A tryptophan near the start of the target chain lies against two helices of the starting binder. The target is a TipAS antibiotic-recognition domain-containing protein from Alphaproteobacteria, and the binder is an 87-residue helical minibinder. All structures and binding effects here come from computation, not experiment.

Target: MTHADWKQVVDRYYTPEEQARWADRMPTGFDQQGYADQWEALGTRIAAALPLDPASPQAGELYDAWQALLAPFTAVATPEMMKGATKLYDAMPEWQGERQPPFSPEVWSFIKAVKAARGSVRE

Starting binder: SAEEARQDLILFFYYIRINYAMGLSERGPEGARRAREILREIFGELWWRYQRTRSERIRRRIDELMDLALREMERIERELEEAEAAQ

Computed backbone of the complex, before any changes:
């Protein structure tokens, strides 16, 4: 759509007052910029710590930070939705051909290894 | 560029939030109302970014996400109206 086409759609969903408040600040809601910044920072922090034993206390702290960033996504999740979220991240390199992933394959592999070390159940 | 790569990361997280809302919308009328609310917030944020992006490539990515969010908001609204009418 063009800018004018989108403006017409926007007028259906937002009052002139809501739109006027956007001149200086993004609409109220989830801080997407801050969220992306936190993921970038955590990815950098993890990468700087590698190689690291997935069973170590430091690995546990990094995993806890990872889980805390997922909290908004998982707040109302069922086990099935959580499995779906995991599959989404596993497929990220394939899905995001031209897009930048939020973290390197090495960081993702490490997080999976920490999860396995923490959540081992006999089978 | 570095700035475009950063914007790609931000847009990827919008895509994740839209998919989360889509899944939530299948969890009954309360989930659908919550999903509509989330998508409304996302759509407004994407419009704000659309107007301020200098990269044509990034603007096209935002356009795609706005289209997805709009289609899902409209779908959810129709389903909520149908459920209400069936009462």

Each round changes the running best, initially the starting binder.

Q: Binder Arg49, in helix 2, rests on target Met26 and hydrogen-bonds to Gln33. Is R49E a predicted upgrade?

A: No, a large downgrade, with no reliably modelled complex. Glutamate is shorter and oppositely charged, and either difference could matter.

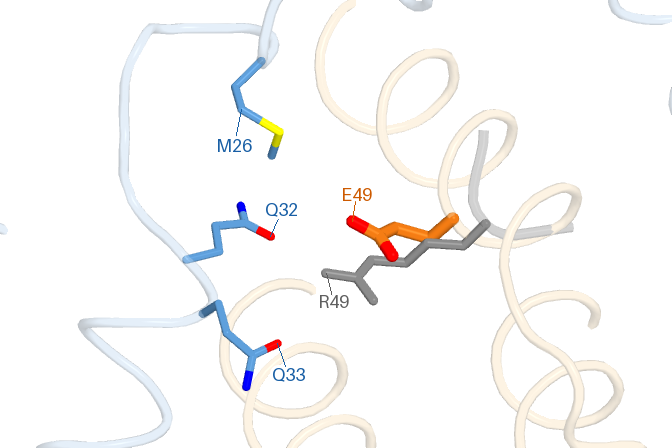
R49E near target Met26, Gln32 and Gln33, with the old side chain gray, the new one orange and target residues blue. Only one of the repeated predictions is pictured each time, with dashes for its possible hydrogen bonds; only those that persist from model to model count as bonds in the text.

Q: Should R49G, which removes that same side chain, be considered a predicted downgrade?

A: Yes, a large one, again without a trustworthy pose. Since neutral glycine also fares badly, losing arginine's reach and contacts is the likelier shared cause.

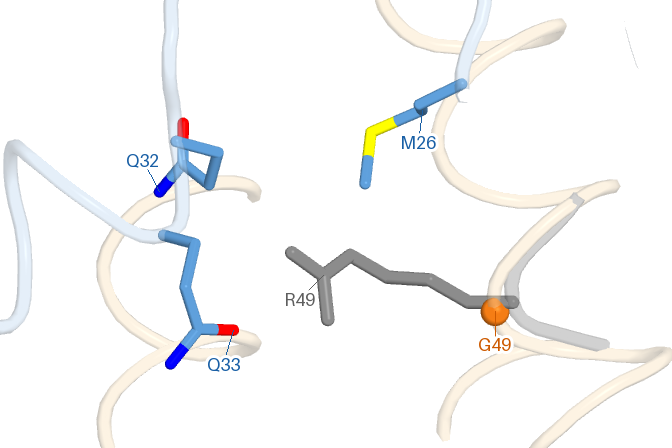
R49G overlaid on the earlier pose, near target Met26, Gln32 and Gln33.

Q: The backbone of binder Gly44 hydrogen-bonds to target Tyr14, binder Tyr50 touches target His3 and Trp6, and binder Met66 also meets Trp6. Does G44M+Y50E+M66V lose or gain predicted affinity?

A: It loses a great deal, and its placement becomes uncertain. Thinning the cover around target Trp6 may be costly, but no change is isolated.

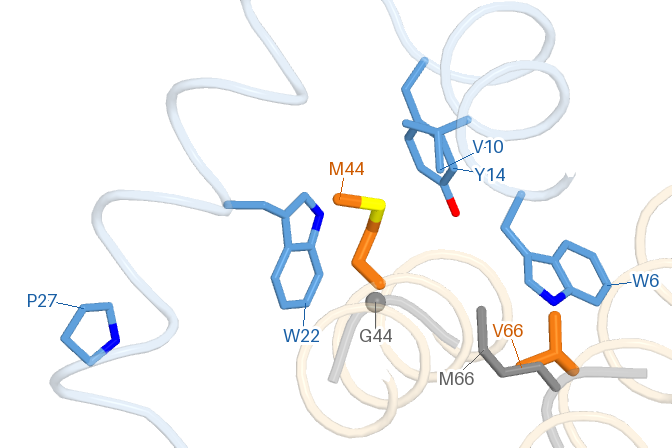
G44M and M66V near target Trp6, Tyr14 and Trp22.

Q: Binder Phe13, in helix 1, sits against target Tyr35, Ala36, Trp39 and Pro102. What does F13H do to predicted affinity?

A: It raises it, and the change is kept. Histidine retains these neighbours except Pro102, while binder Asp8 gains a hydrogen bond to the backbone of target Gln100. Some contacts vanish elsewhere, so the reason is unclear; perhaps phenylalanine crowds this spot.

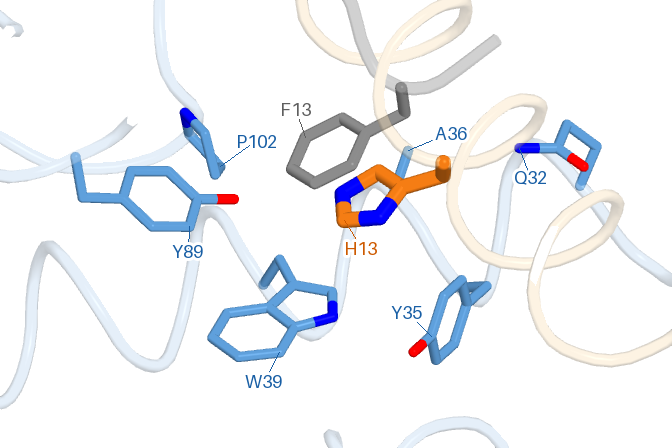
F13H near target Tyr35, Ala36, Trp39 and Pro102.

Q: Binder His13 now meets target Tyr35, Ala36 and Trp39, and binder Gly44 still bonds to target Tyr14. Is H13G+G44P a predicted upgrade?

A: Yes, and both changes carry forward. Binder Pro44 trades the hydrogen bond for a seat among target Tyr14, Trp22 and Pro27. Binder Gly13 only grazes the target, while neighbouring Phe12 reaches target Trp39. A snug proline and a less crowded helix 1 could each contribute.

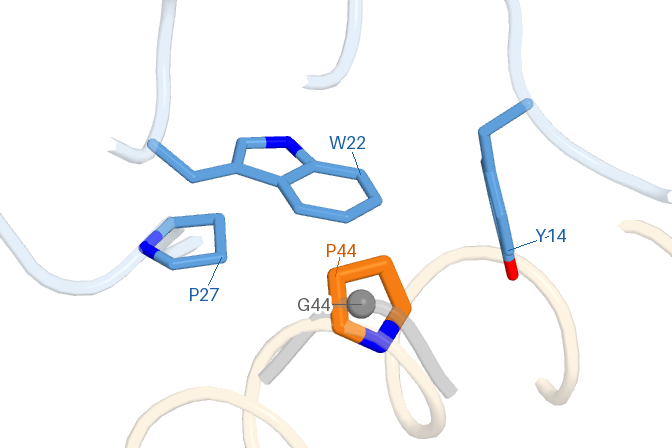
G44P near target Tyr14, Trp22 and Pro27.

Q: Binder Phe43 covers target Trp6, Val9, Val10 and Tyr14. In helix 3, binder Arg57 touches target Gln100, and binder Arg60 has no lasting partner. Should F43A+R57K+R60S be considered a predicted downgrade?

A: Yes. Binder Ala43 just brushes target Tyr14, and binder Lys57 and Ser60 make no stable contact. Uncovering a hydrophobic patch probably hurts, though the lost arginines may too.

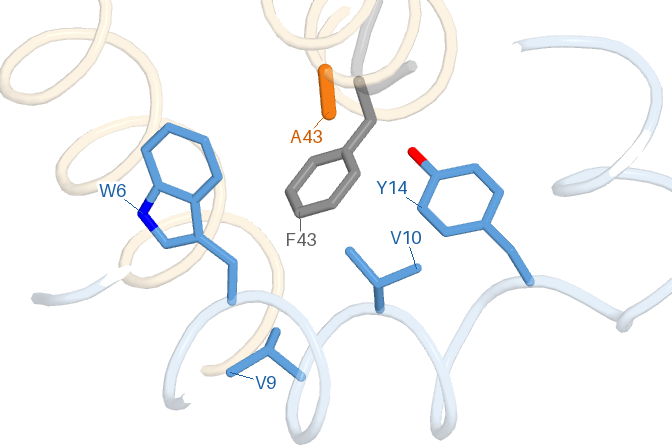
F43A near target Trp6, Val9, Val10 and Tyr14.

Q: Binder Tyr20 leans on target Phe73 and Val76. Binder Trp48 lies along target Arg25, Met26 and Pro27, bonding to the Arg25 backbone, and binder Met66 touches target Trp6. Does Y20F+W48E+M66L lose or gain predicted affinity?

A: It loses affinity. Binder Phe20 and Leu66 preserve their contacts, but Glu48 disengages. That makes the missing indole, a broad surface with a hydrogen-bond donor, the main suspect.

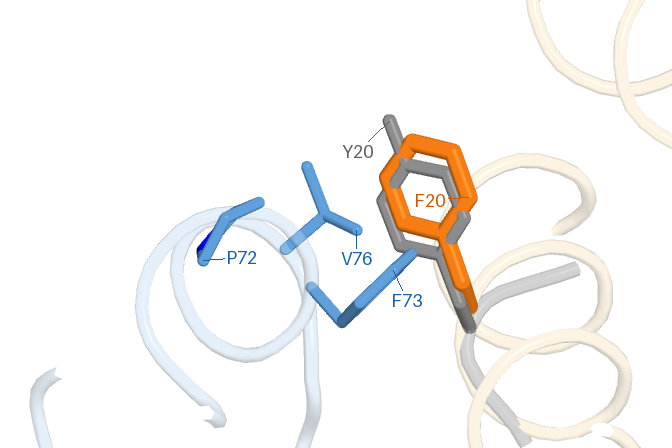
Y20F near target Pro72, Phe73 and Val76.

Q: Binder Phe12 nestles among target Trp39, Pro102, Phe103 and Trp108, while binder Tyr20 meets target Phe73 and Val76. What does F12M+Y20G do to predicted affinity?

A: It reduces it sharply, leaving no dependable pose. Flexible methionine may fill the aromatic pocket poorly, and glycine may loosen helix 1; the effects cannot be separated.

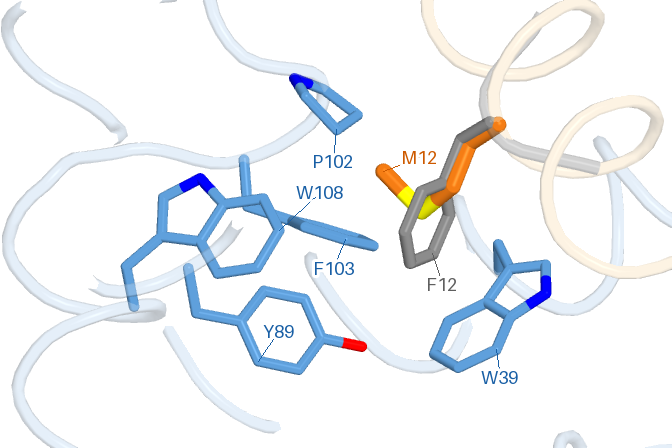
F12M overlaid on the earlier pose, near target Trp39, Pro102, Phe103 and Trp108.

Q: Binder Ile10 touches target Ala36 and bonds through its backbone to Gln32. Binder Arg40 hydrogen-bonds to target Tyr13 and Tyr14, rests on the latter and salt-bridges to Glu18. Binder Glu45 touches target Pro27. Is I10Y+R40Q+E45P a predicted upgrade?

A: No, a downgrade. Binder Tyr10 spreads onto target Gln32 and Gln33, and binder Pro45 meets target Met26, but binder Gln40 keeps only its backbone bond to target Tyr14. The losses at position 40, or strain from a second consecutive proline, may outweigh the additions.

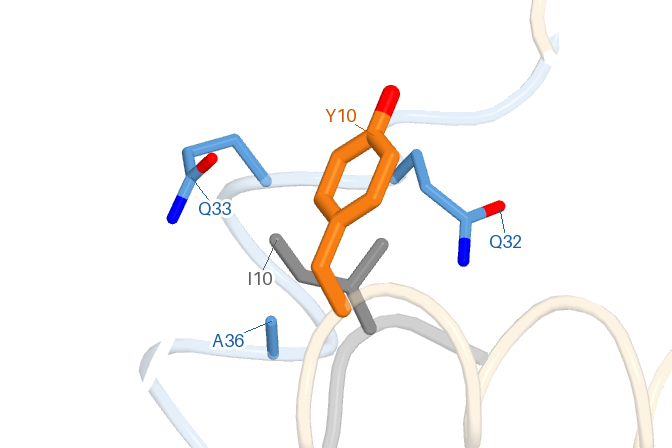
I10Y near target Gln32, Gln33 and Ala36.

Q: Binder Arg40 grips target Tyr13, Tyr14 and Glu18. Binder Trp47 spans target His3, Trp6, Lys7, Val10 and Trp22, and binder Leu70 meets target Trp6, Val9 and Tyr13. Should R40I+W47Q+L70V be considered a predicted downgrade?

A: Yes, a severe one, with no credible docking. Shrinking two hydrophobic side chains while removing arginine's polar group plausibly undermines this whole patch.

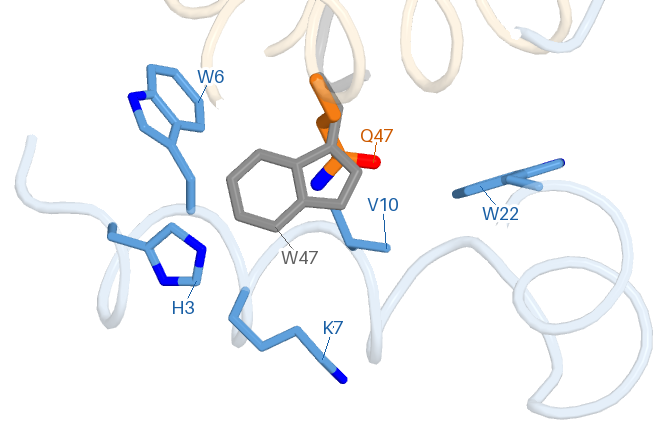
W47Q overlaid on the earlier pose, near target His3, Trp6, Val10 and Trp22.

Q: Binder Leu39 skims target Tyr14, next to binder Arg40 with its bonds to target Tyr13, Tyr14 and Glu18. Does L39F+R40H lose or gain predicted affinity?

A: Neither, so the running best stands. Binder Phe39 finds no regular partner, while His40 lies against both target tyrosines and hydrogen-bonds to Tyr14. The salt bridge is gone, suggesting that contact with the tyrosines matters more than charge.

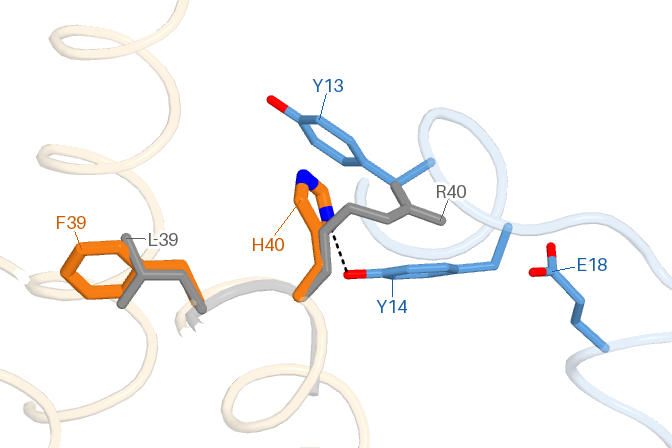
L39F and R40H near target Tyr13, Tyr14 and Glu18.

Q: Binder Arg27, in the loop after helix 1, touches target Val76. What does R27H do to predicted affinity?

A: It leaves it about the same and is not kept. Histidine contacts target Glu80, Met81 and Gly84, bonding to the backbones of Glu80 and Gly84. These new contacts may simply offset the old one.

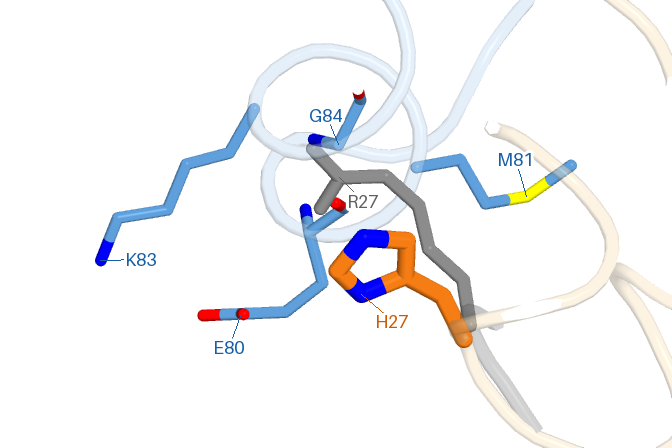
R27H near target Glu80, Met81 and Gly84, with the old binder overlaid on the new pose.

Q: Binder Tyr20 still meets target Phe73 and Val76, and binder Glu74 salt-bridges to target Arg12. Is Y20A+E74V a predicted upgrade?

A: No, a sideways move, and it is set aside. Binder Ala20 touches target Pro72, binder Asn19 takes up target Phe73, and binder Val74 hardly reaches target Tyr13. The ring and salt bridge both look dispensable, unless opposing effects cancel.

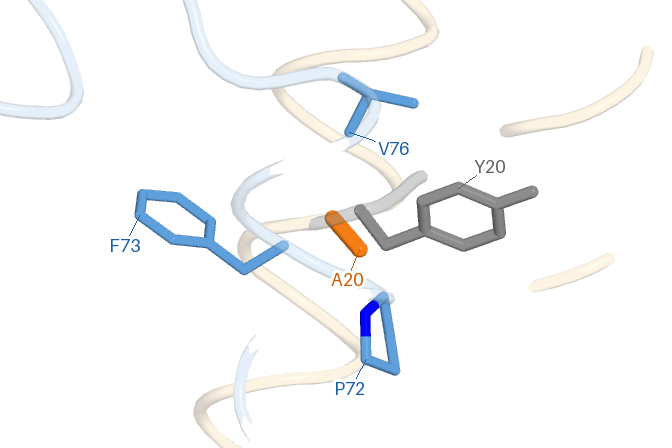
Y20A near target Pro72, Phe73 and Val76.

Q: Binder Arg40 holds target Tyr13, Tyr14 and Glu18, and binder Arg57 touches target Gln100. Should R40Q+R57M be considered a predicted downgrade?

A: Yes. Binder Gln40 again retains only the backbone bond to target Tyr14, and binder Met57 loses touch. Glutamine seems to cover the tyrosines less well than arginine or histidine, although Arg57 has also now been replaced in two weaker variants.

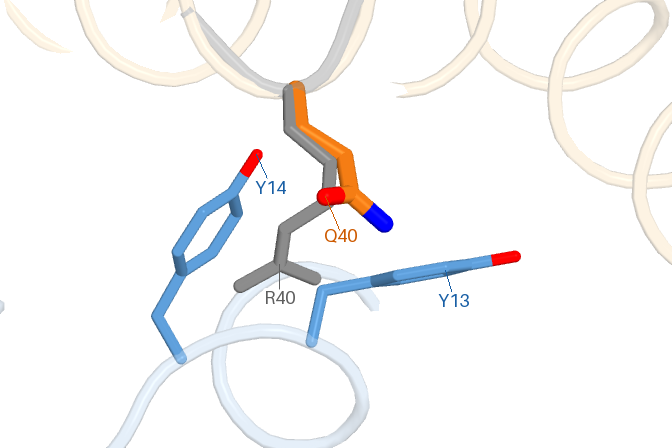
R40Q near target Tyr13 and Tyr14, with the old binder overlaid on the new pose.

Q: Binder Tyr15 rests on target Leu88, binder Tyr20 on target Phe73 and Val76, and the binder's loop residue Thr53 has no fixed partner. Does Y15E+Y20T+T53V lose or gain predicted affinity?

A: It gains greatly and becomes the running best. Binder Glu15 hydrogen-bonds to target Tyr89 and salt-bridges to Arg99. Binder Thr20 tucks against target Pro72 and Phe73, bonding to the Phe73 backbone, while binder Val53 stays unengaged. Well-matched polar partners probably explain the gain, though no change is tested alone.

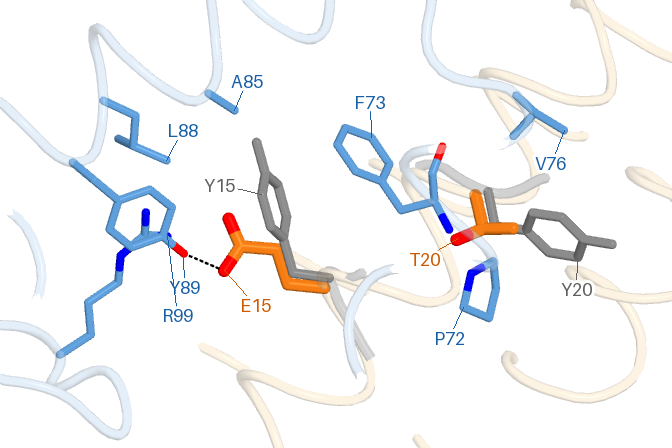
Y15E and Y20T near target Pro72, Phe73, Tyr89 and Arg99.

Q: Binder Ile10 bonds through its backbone to target Gln32. Binder Phe12 sits among target Trp39, Tyr89, Pro101, Pro102 and Phe103, and binder Glu15 pairs with target Tyr89 and Arg99. What does I10T+F12E+E15D do to predicted affinity?

A: It reduces it, and the binder shifts. Binder Thr10 keeps the backbone bond, and Asp15 keeps target Arg99 while exchanging Tyr89 for Trp95. Binder Glu12 touches only target Pro102; a carboxylate replacing a ring in this hydrophobic pocket is the likeliest cost.

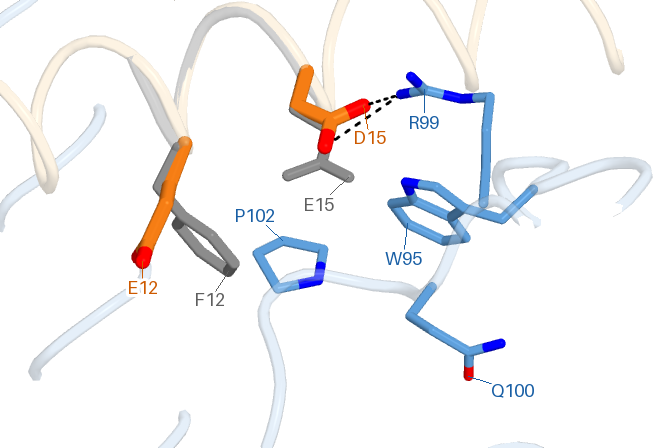
F12E and E15D near target Trp95, Arg99 and Pro102, with the old binder overlaid on the new pose.

The best design overall comes from round 15 and carries F13G+Y15E+Y20T+G44P+T53V. It is predicted to bind far better than the starting binder, with a confidently modelled interface.

Final binder: SAEEARQDLILFGYEIRINTAMGLSERGPEGARRAREILREIFPELWWRYQRVRSERIRRRIDELMDLALREMERIERELEEAEAAQ

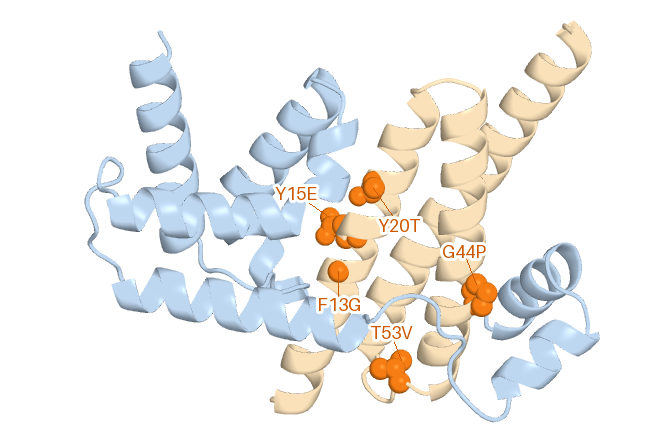
The final complex, with the target pale blue, the binder pale orange and side chains differing from the start as orange spheres.

On binder helix 1, the predictions favor an aromatic ring at 12 for the pocket by target Trp39, little bulk at 13, glutamate at 15 for target Tyr89 and Arg99, and a small hydrogen-bonding side chain at 20 for target Phe73. On helices 2 and 3, they favor keeping binder Phe43, Trp47, Tyr50, Met66 and Leu70 around target Trp6. They also favor arginine or histidine at 40 against the target's tyrosines, proline at 44, and binder Trp48 and Arg49 along target Met26.

The modelled results argue against acids at binder positions 12, 48 and 49, glycine at 49, glutamine at 40, and trimming the hydrophobic cover over target Trp6. Apart from those at 13 and 49, these preferences are inferred from combined changes.